# Tuning a nanobody against an inorganic pyrophosphatase

An aspartate on a loop of the target, an inorganic pyrophosphatase from Actinomycetes, offered a negative charge beside an otherwise largely hydrophobic patch. A 116-residue nanobody was modelled against this site. All structures and effects on binding described here were computed, and none was tested in the laboratory.

Target sequence: MTGTSDRYFAALDELVGTSRVVIDRPAGTAHPRVPQAIYPLDYGYLDGTTGGDGDGIDVFVGVEEGLGVVGVLLTADVAKRDVEVKVLLDCSALEIVAARAFVSEVLEIGGVLVRRSPEREQAG

Starting nanobody: EVQLVESGGGLVQAGGSLRLFCAASGFTLINVLAAWLRQAPGKRREWVALIDAGGDTYYADSVKDRFTISRDNAKNTVSLQMNSLKPEDTAIYFCARKDPPGGLLWGQGTQVTVSS

Backbone model:
């Protein structure tokens, strides 16, 4: 299934490139439902897109400007009765770990990391 | 002016310890992502340790359980305690933090050399 994941991430590149990234949960701010949970990275959405709940596609934004889409977190939240895709944009390896830990361990939401092929970083 | 200054580097024998410090001026480190990166000669810069805006810490597999990142909000500093040092830890170590509107600020680095 490697070829189909290449097309998936290429489509995400286009969605990111043609959408405005809006940060509505800056790093260091509290989660609206879990006030002790502090966002480890800037978090927001792709304006003009439709995500799982009808709002824009969610995104974590790291500090490696120009790195692009490096993966996704696939989430299943039983309390919200919701599955979503959260894009990992410009995230370093440790920022990916932080985002996954935030969703899985801090928020206790089911989450699966799907990393993009490392060859994209070398093509740069 | 916003500035990061690393210190604490030096020459140490394998198995030894060093503590690196990063002092910030012109801004606060409270609720801000901060990190240590390193670059060995001829290699890419790699992320070594990260403390997120919420205070949780993360480490590269190669340094896990040997290195500890911490933040002292009262002193506006970030530090890296490095124990059980190995020759492969030899590198220039850079302190970095998230810089609005985006990207990283980092300092000039401090050299760590681990001899056998």
């Amino acid at each position: 299934m490697t070829g189909t994941s290449d097309r998936y991430f290429a489509a995400l590149d286009e969605l990111v490139g043609t959408s405005r990234v809006v940060i509505d949960r800056p790093a260091g701010t509290a989660h609206p439902r879990v006030p002790q949970a502090i966002y480890p990275l800037d978090y927001g959405y792709l304006d003009g897109t439709t995500g799982g709940d009808g709002d824009g596609i969610d995104v974590f934004v790291g500090v490696e400007e120009g790195l692009g889409v490096v993966g996704v977190l696939l989430t299943a939240d039983v309390a919200k009765r919701d599955v979503e895709v959260k894009v990992l944009l410009d995230c370093s390896a440790l920022e990916i770990v932080a985002a996954r830990a935030f969703v899985s361990e801090v928020l206790e939401i089911g989450g699966v990391l799907v990393r993009r092929s490392p060859e994209r970083e070398q093509a740069g | 002016e916003v500035q990061l200054v690393e210190s604490g580097g030096g020459l140490v024998q394998a198995g030894g310890s060093l503590r690196l410090f990063c002092a910030a001026s012109g801004f606060t480190l409270i609720n801000v992502l901060a990190a240590w990166l390193r670059q060995a000669p001829g290699k890419r810069r790699e992320w070594v340790a990260l403390i997120d805006a919420g205070g949780d810490t993360y480490y590269a597999d190669s340094v896990k359980d040997r290195f500890t990142i911490s933040r002292d909000n009262a002193k506006n500093t970030v530090s890296l305690q490095m124990n059980s040092l190995k020759p492969e830890d030899t590198a220039i170590y850079f302190c970095a933090r998230k810089d609005p509107p985006g990207g990283l600020l980092w300092g000039q680095g401090t050299q760590v050399t681990v001899s056998s």

Numbering runs sequentially along each chain, without an antibody scheme. The aspartate, target D42, formed a salt bridge with nanobody K98. Target loops also supplied A27, P40, V63, E64 and E65, while a helix presented L94, E95, V97 and A98. The nanobody met them with its three binding loops, CDR1 to CDR3, and framework residue W47.

At each step, a script made replacements in the working design, the best nanobody up to that point.

## Step 1: G54A, K98L and G103A

In CDR2, G54 grazed target I38. In CDR3, K98 paired with target D42 and lay against V63, while the G103 backbone hydrogen-bonded to target E65.

Predicted binding was far weaker, and no reliable pose emerged. Leucine cannot form a salt bridge, a plausible cost, but the three changes could not be separated.

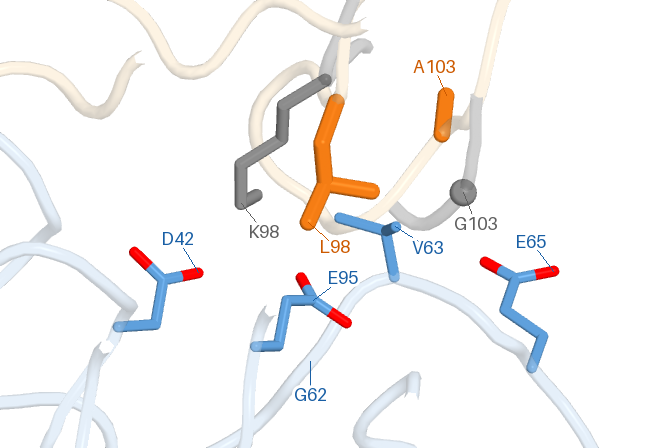
K98L and G103A overlaid on the earlier pose near D42, V63 and E65, with old side chains gray, new ones orange and target residues blue. Each close-up shows one of several predicted models, with close polar atoms joined by dashes; the description keeps to bonds found in a majority of the models.

## Step 2: D56M, K98S and L104R

D56 in CDR2 had no lasting contact, K98 held the salt bridge, and L104 in CDR3 rested on target V63.

The calculation strongly disfavored this set and could not place the nanobody with confidence. Losing the charge pair and putting arginine against a valine may both have hurt.

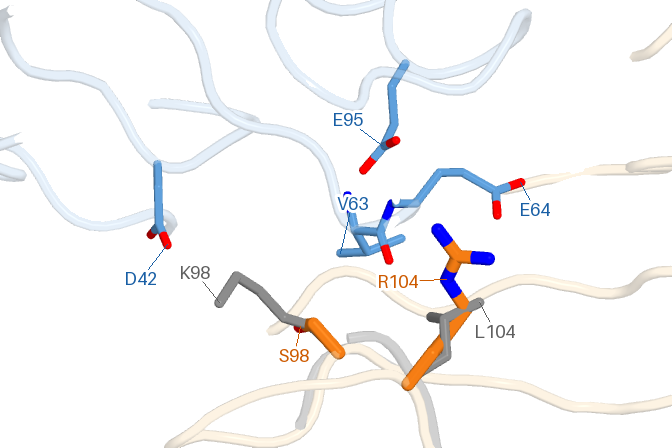
L104R and K98S on the earlier pose, near target D42 and V63.

## Step 3: L104Y

Here the only replacement was of L104, the leucine against target V63.

It was predicted to impair binding severely, leaving no dependable pose. A rigid aromatic ring with a hydroxyl probably suited this small hydrophobic contact less well than leucine.

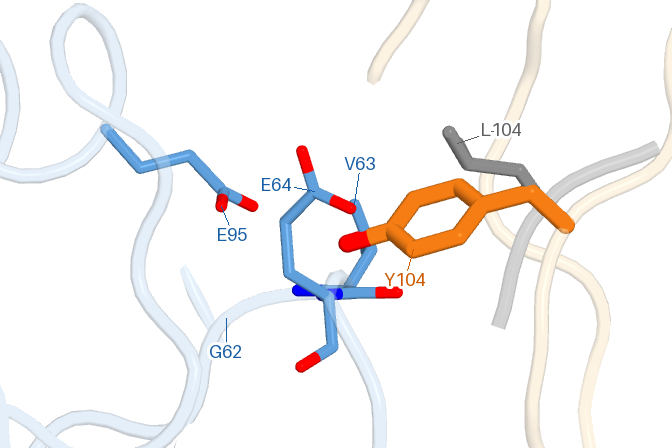
L104Y on the earlier pose, near target V63 and E64.

## Step 4: D52E, G103M and L104I

D52 in CDR2 lay against target P40, G103 bonded through its backbone to target E65, and L104 touched target V63.

The modelled interaction got much weaker, and its geometry was uncertain. Isoleucine branches closer to the backbone than leucine and may have fitted differently, though either other change could have been responsible.

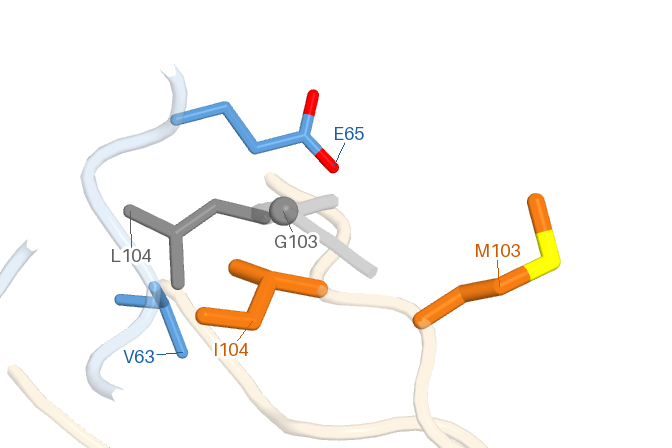
L104I and G103M on the earlier pose, beside target V63 and E65.

## Step 5: D56S, D99S and P101G

None of these residues, D56 in CDR2 or D99 and P101 in CDR3, touched the target consistently.

The trio was predicted to improve binding and entered the working design. The new residues made no persistent contacts either, so contacts did not explain the gain. Removing two negative charges may have eased repulsion from the acidic site, or glycine may have let CDR3 relax.

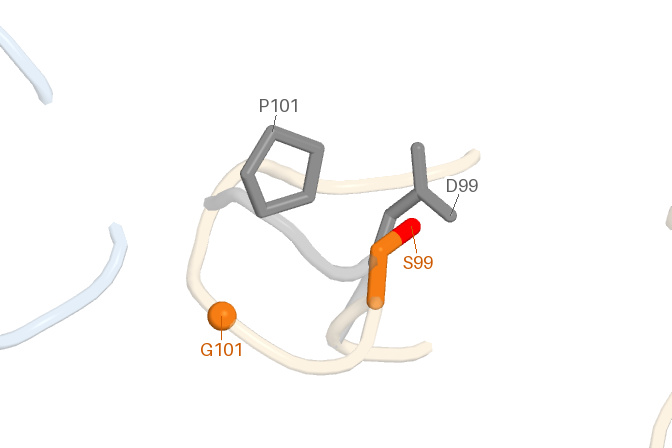
P101G and D99S, with the old binder laid onto the new pose and no target residue close enough to draw.

## Step 6: L33E, Y58I and L104W

L33 in CDR1 leaned on target E95, Y58 in CDR2 covered target V97 and A98, and L104 met target V63.

These replacements were predicted to diminish binding sharply, and no convincing pose was found. Possible causes included a negative charge facing E95, a lost aromatic surface against the helix and excess bulk at V63.

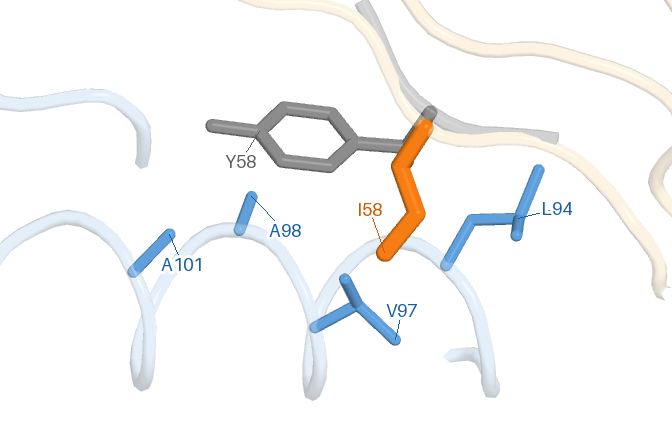
Y58I on the earlier pose, near target L94, V97, A98 and A101.

## Step 7: L29S, I30S and A53S

L29 and I30 in CDR1 had no regular target partners. A53 in CDR2 brushed target A27, G28 and I38 through P40.

Predicted binding was weaker. The nanobody adopted a different pose, in which S53 hydrogen-bonded to target E105. The hydrophobic residues may have supported the original loop shapes, and the new bond evidently did not compensate.

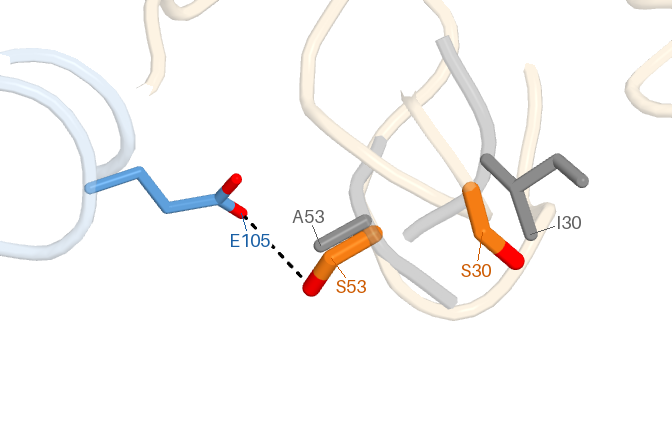
A53S and I30S near target E105, with the old binder laid onto the new pose.

## Step 8: D52E

This replacement lengthened the aspartate beside target P40 by one methylene group, keeping its charge.

The calculation disfavored it heavily and yielded no trustworthy pose. With charge unchanged, the likely problem was size or reach. This change might alone have accounted for step 4.

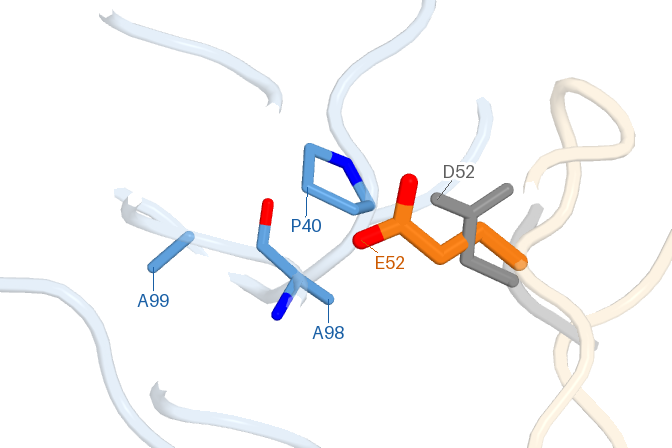
D52E on the earlier pose, near target P40, A98 and A99.

## Step 9: L104M

Methionine, flexible and hydrophobic, took the place of the leucine touching target V63.

The modelled interaction got weaker. M104 still reached V63, but nanobody L33 lost its contact with target E95. Leucine's shape may therefore have helped seat the wider interface, something hydrophobicity alone did not ensure.

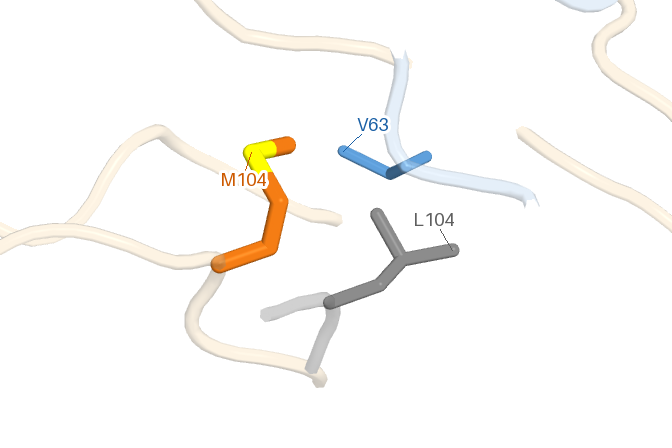
L104M beside target V63.

## Step 10: L33M

The same exchange was made in CDR1, where L33 lay against target E95.

This replacement was predicted to boost binding and was carried forward. M33 contacted target V63 instead of E95. Its longer, flexible chain probably found a better hydrophobic partner in the valine.

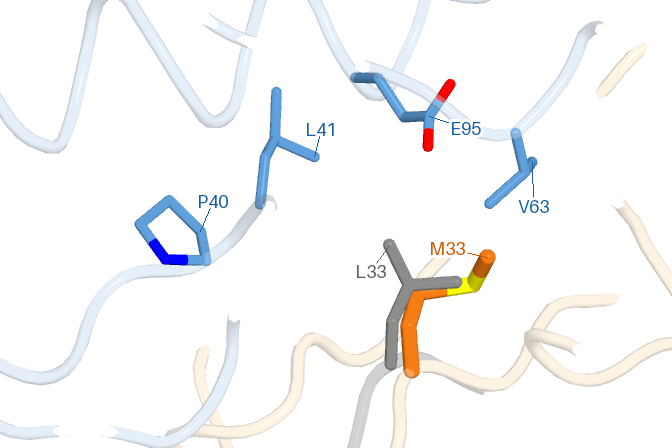
L33M among target P40, L41, V63 and E95.

## Step 11: D52Y, G54N and L104N

D52 sat against target P40, G54 skimmed target I38, and L104 still met target V63.

Predicted binding was much weaker, without a well-defined pose. Tyrosine may have crowded P40, and polar asparagine was probably a poor partner for V63, but neither was tested alone.

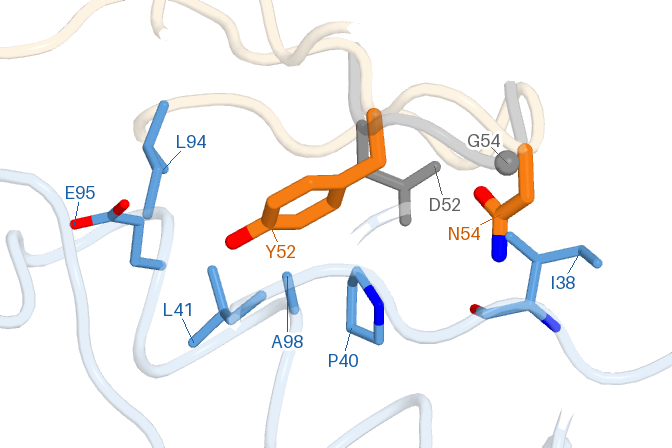
D52Y and G54N on the earlier pose, near target I38, P40 and L41.

## Step 12: D52E, A53V and G54F

Three consecutive CDR2 residues grew larger. Beforehand, D52 touched target P40, A53 touched A27, and G54 just reached I38.

The set was predicted to impair binding greatly, and the nanobody could not be placed reliably. D52E had done likewise alone, so little could be learned about its companions.

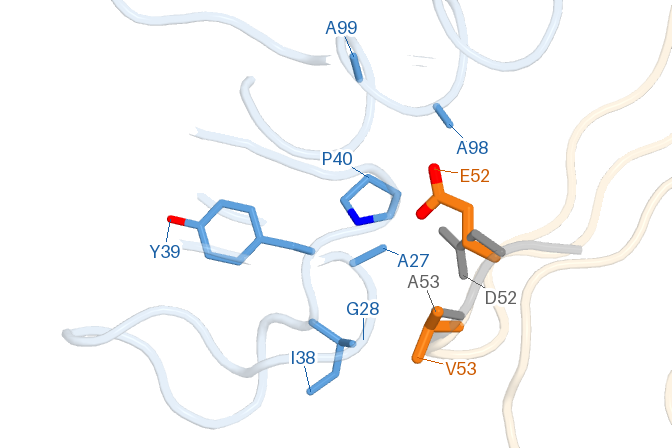
A53V and D52E on the earlier pose, near target A27, I38 and P40.

## Step 13: G102K

G102 in CDR3 made only glancing contact with target E65.

Predicted binding was essentially unchanged, and the glycine stayed. K102 lay against E65 but formed no salt bridge. Bringing opposite charges together was apparently not enough, perhaps because water competed for both.

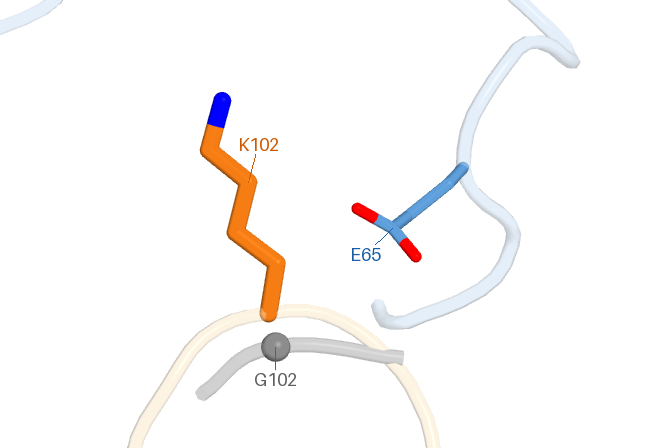
G102K beside target E65.

## Step 14: L50R, D52G and G101L

In CDR2, L50 rested on target L94 and D52 on target P40. G101 in CDR3 lightly touched target E65.

The combination was strongly disfavored by the calculation, with no credible pose. Disrupting the leucine pair was one possible cause, alongside losing the D52 side chain and restricting CDR3.

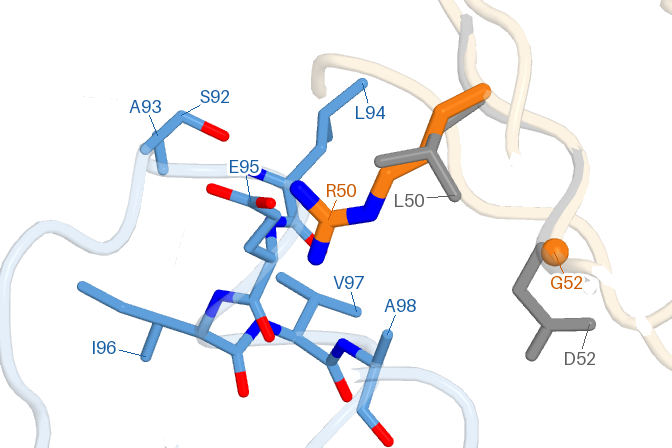
L50R and D52G on the earlier pose, near target L94, E95 and A98.

## Step 15: G103W

In the working design, G103 now only brushed target V63 and E65.

Tryptophan here was predicted to diminish binding drastically, and the pose became uncertain. The loop may have needed glycine's small size or backbone freedom, which would also fit the combinations containing alanine and methionine there.

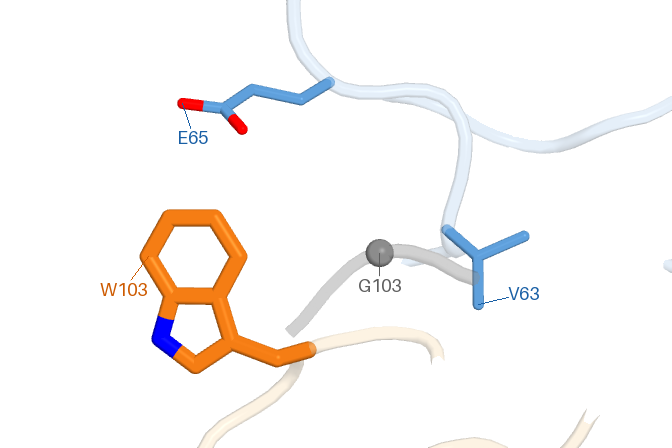
G103W near target V63 and E65.

## Step 16: L50R

Arginine alone replaced the leucine that faced target L94.

The modelled interaction got far weaker and settled into no clear pose. Despite the acidic residues nearby, this spot probably required a hydrophobic side chain, since burying a charge is costly. L50R could thus have been enough to explain step 14.

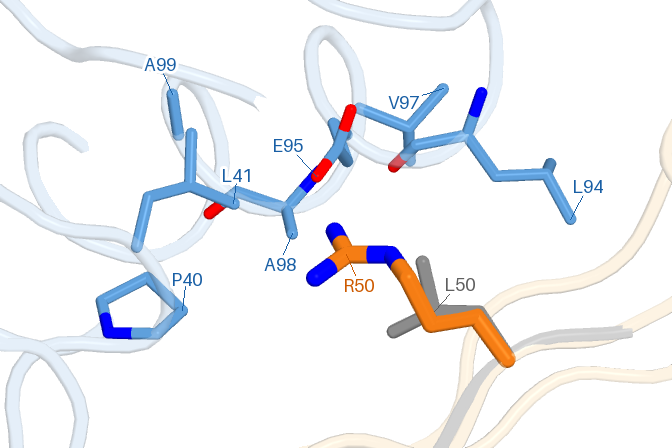
L50R on the earlier pose, near target L41, L94 and E95.

## Step 17: M33Y, G54A and Y59A

M33 contacted target V63. In CDR2, G54 grazed target I38 and Y59 grazed target L94.

Predicted binding was stronger, and all three replacements were kept. Y33 lay against target L41 and E95 and hydrogen-bonded to E95. A54 had no lasting contact, while A59 still brushed L94.

The pose shifted. Nanobody W47 gained contact with target E95 and stopped resting against E64, though their hydrogen bond survived. A53 moved from target A27 to I38, Y58 reached target A101, and D52 left target P40. Tyrosine's combination of ring and hydroxyl plausibly suited the mixed surface, but its contribution was not isolated.

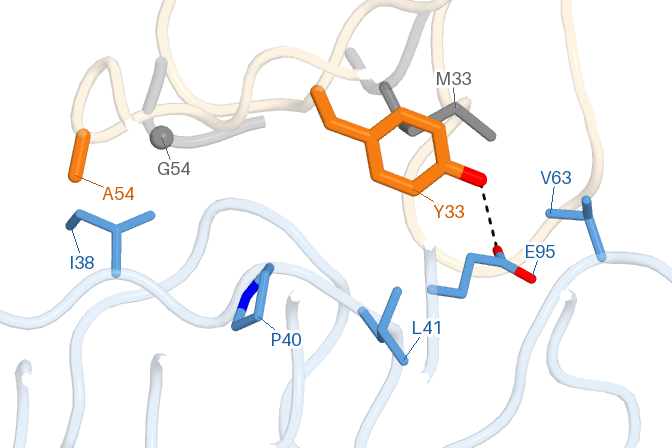
M33Y and G54A near target I38, L41, V63 and E95.

## What the predictions favor

The best design came from step 17 and differed from the start by L33Y, G54A, D56S, Y59A, D99S and P101G. Its predicted binding was far stronger than the starting nanobody's, and its interface was modelled with confidence.

Final nanobody: EVQLVESGGGLVQAGGSLRLFCAASGFTLINVYAAWLRQAPGKRREWVALIDAAGSTYAADSVKDRFTISRDNAKNTVSLQMNSLKPEDTAIYFCARKSPGGGLLWGQGTQVTVSS

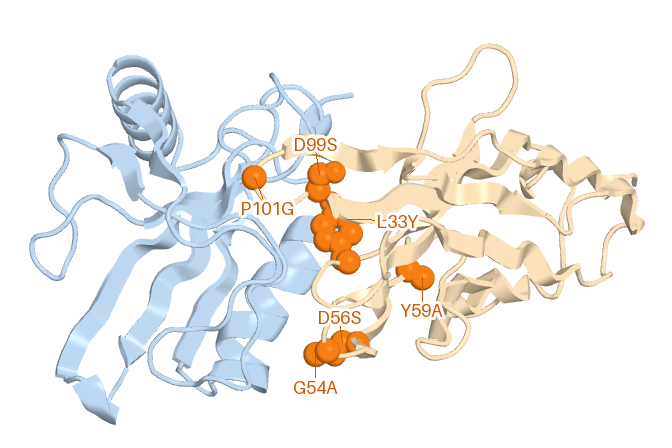
The final complex, with the target pale blue, the binder pale orange and side chains that differ from the start as orange spheres.

The predictions favored hydrophobic cover for the target's helix and neighboring valine. Nanobody L50 met target L94, Y58 covered V97, A98 and A101, and W47 spanned V63, S92, L94 and E95. Against V63, leucine at nanobody position 104 outdid both tyrosine and methionine. At position 33, methionine beat leucine, and the best design used tyrosine to engage target L41 and E95.

Polar contacts completed the modelled interface. Nanobody K98 kept its salt bridge to target D42, although its value was never isolated. The G101 backbone also bonded to D42, and the N31 backbone to that of target G28.

The calculations argued against arginine at nanobody position 50, lengthening D52 to glutamate and bulk at 103, while lysine at 102 added nothing. Overall, they favored well-fitted hydrophobic and aromatic side chains, a lysine facing target D42, compact residues at 52 to 54, and a glycine-rich CDR3.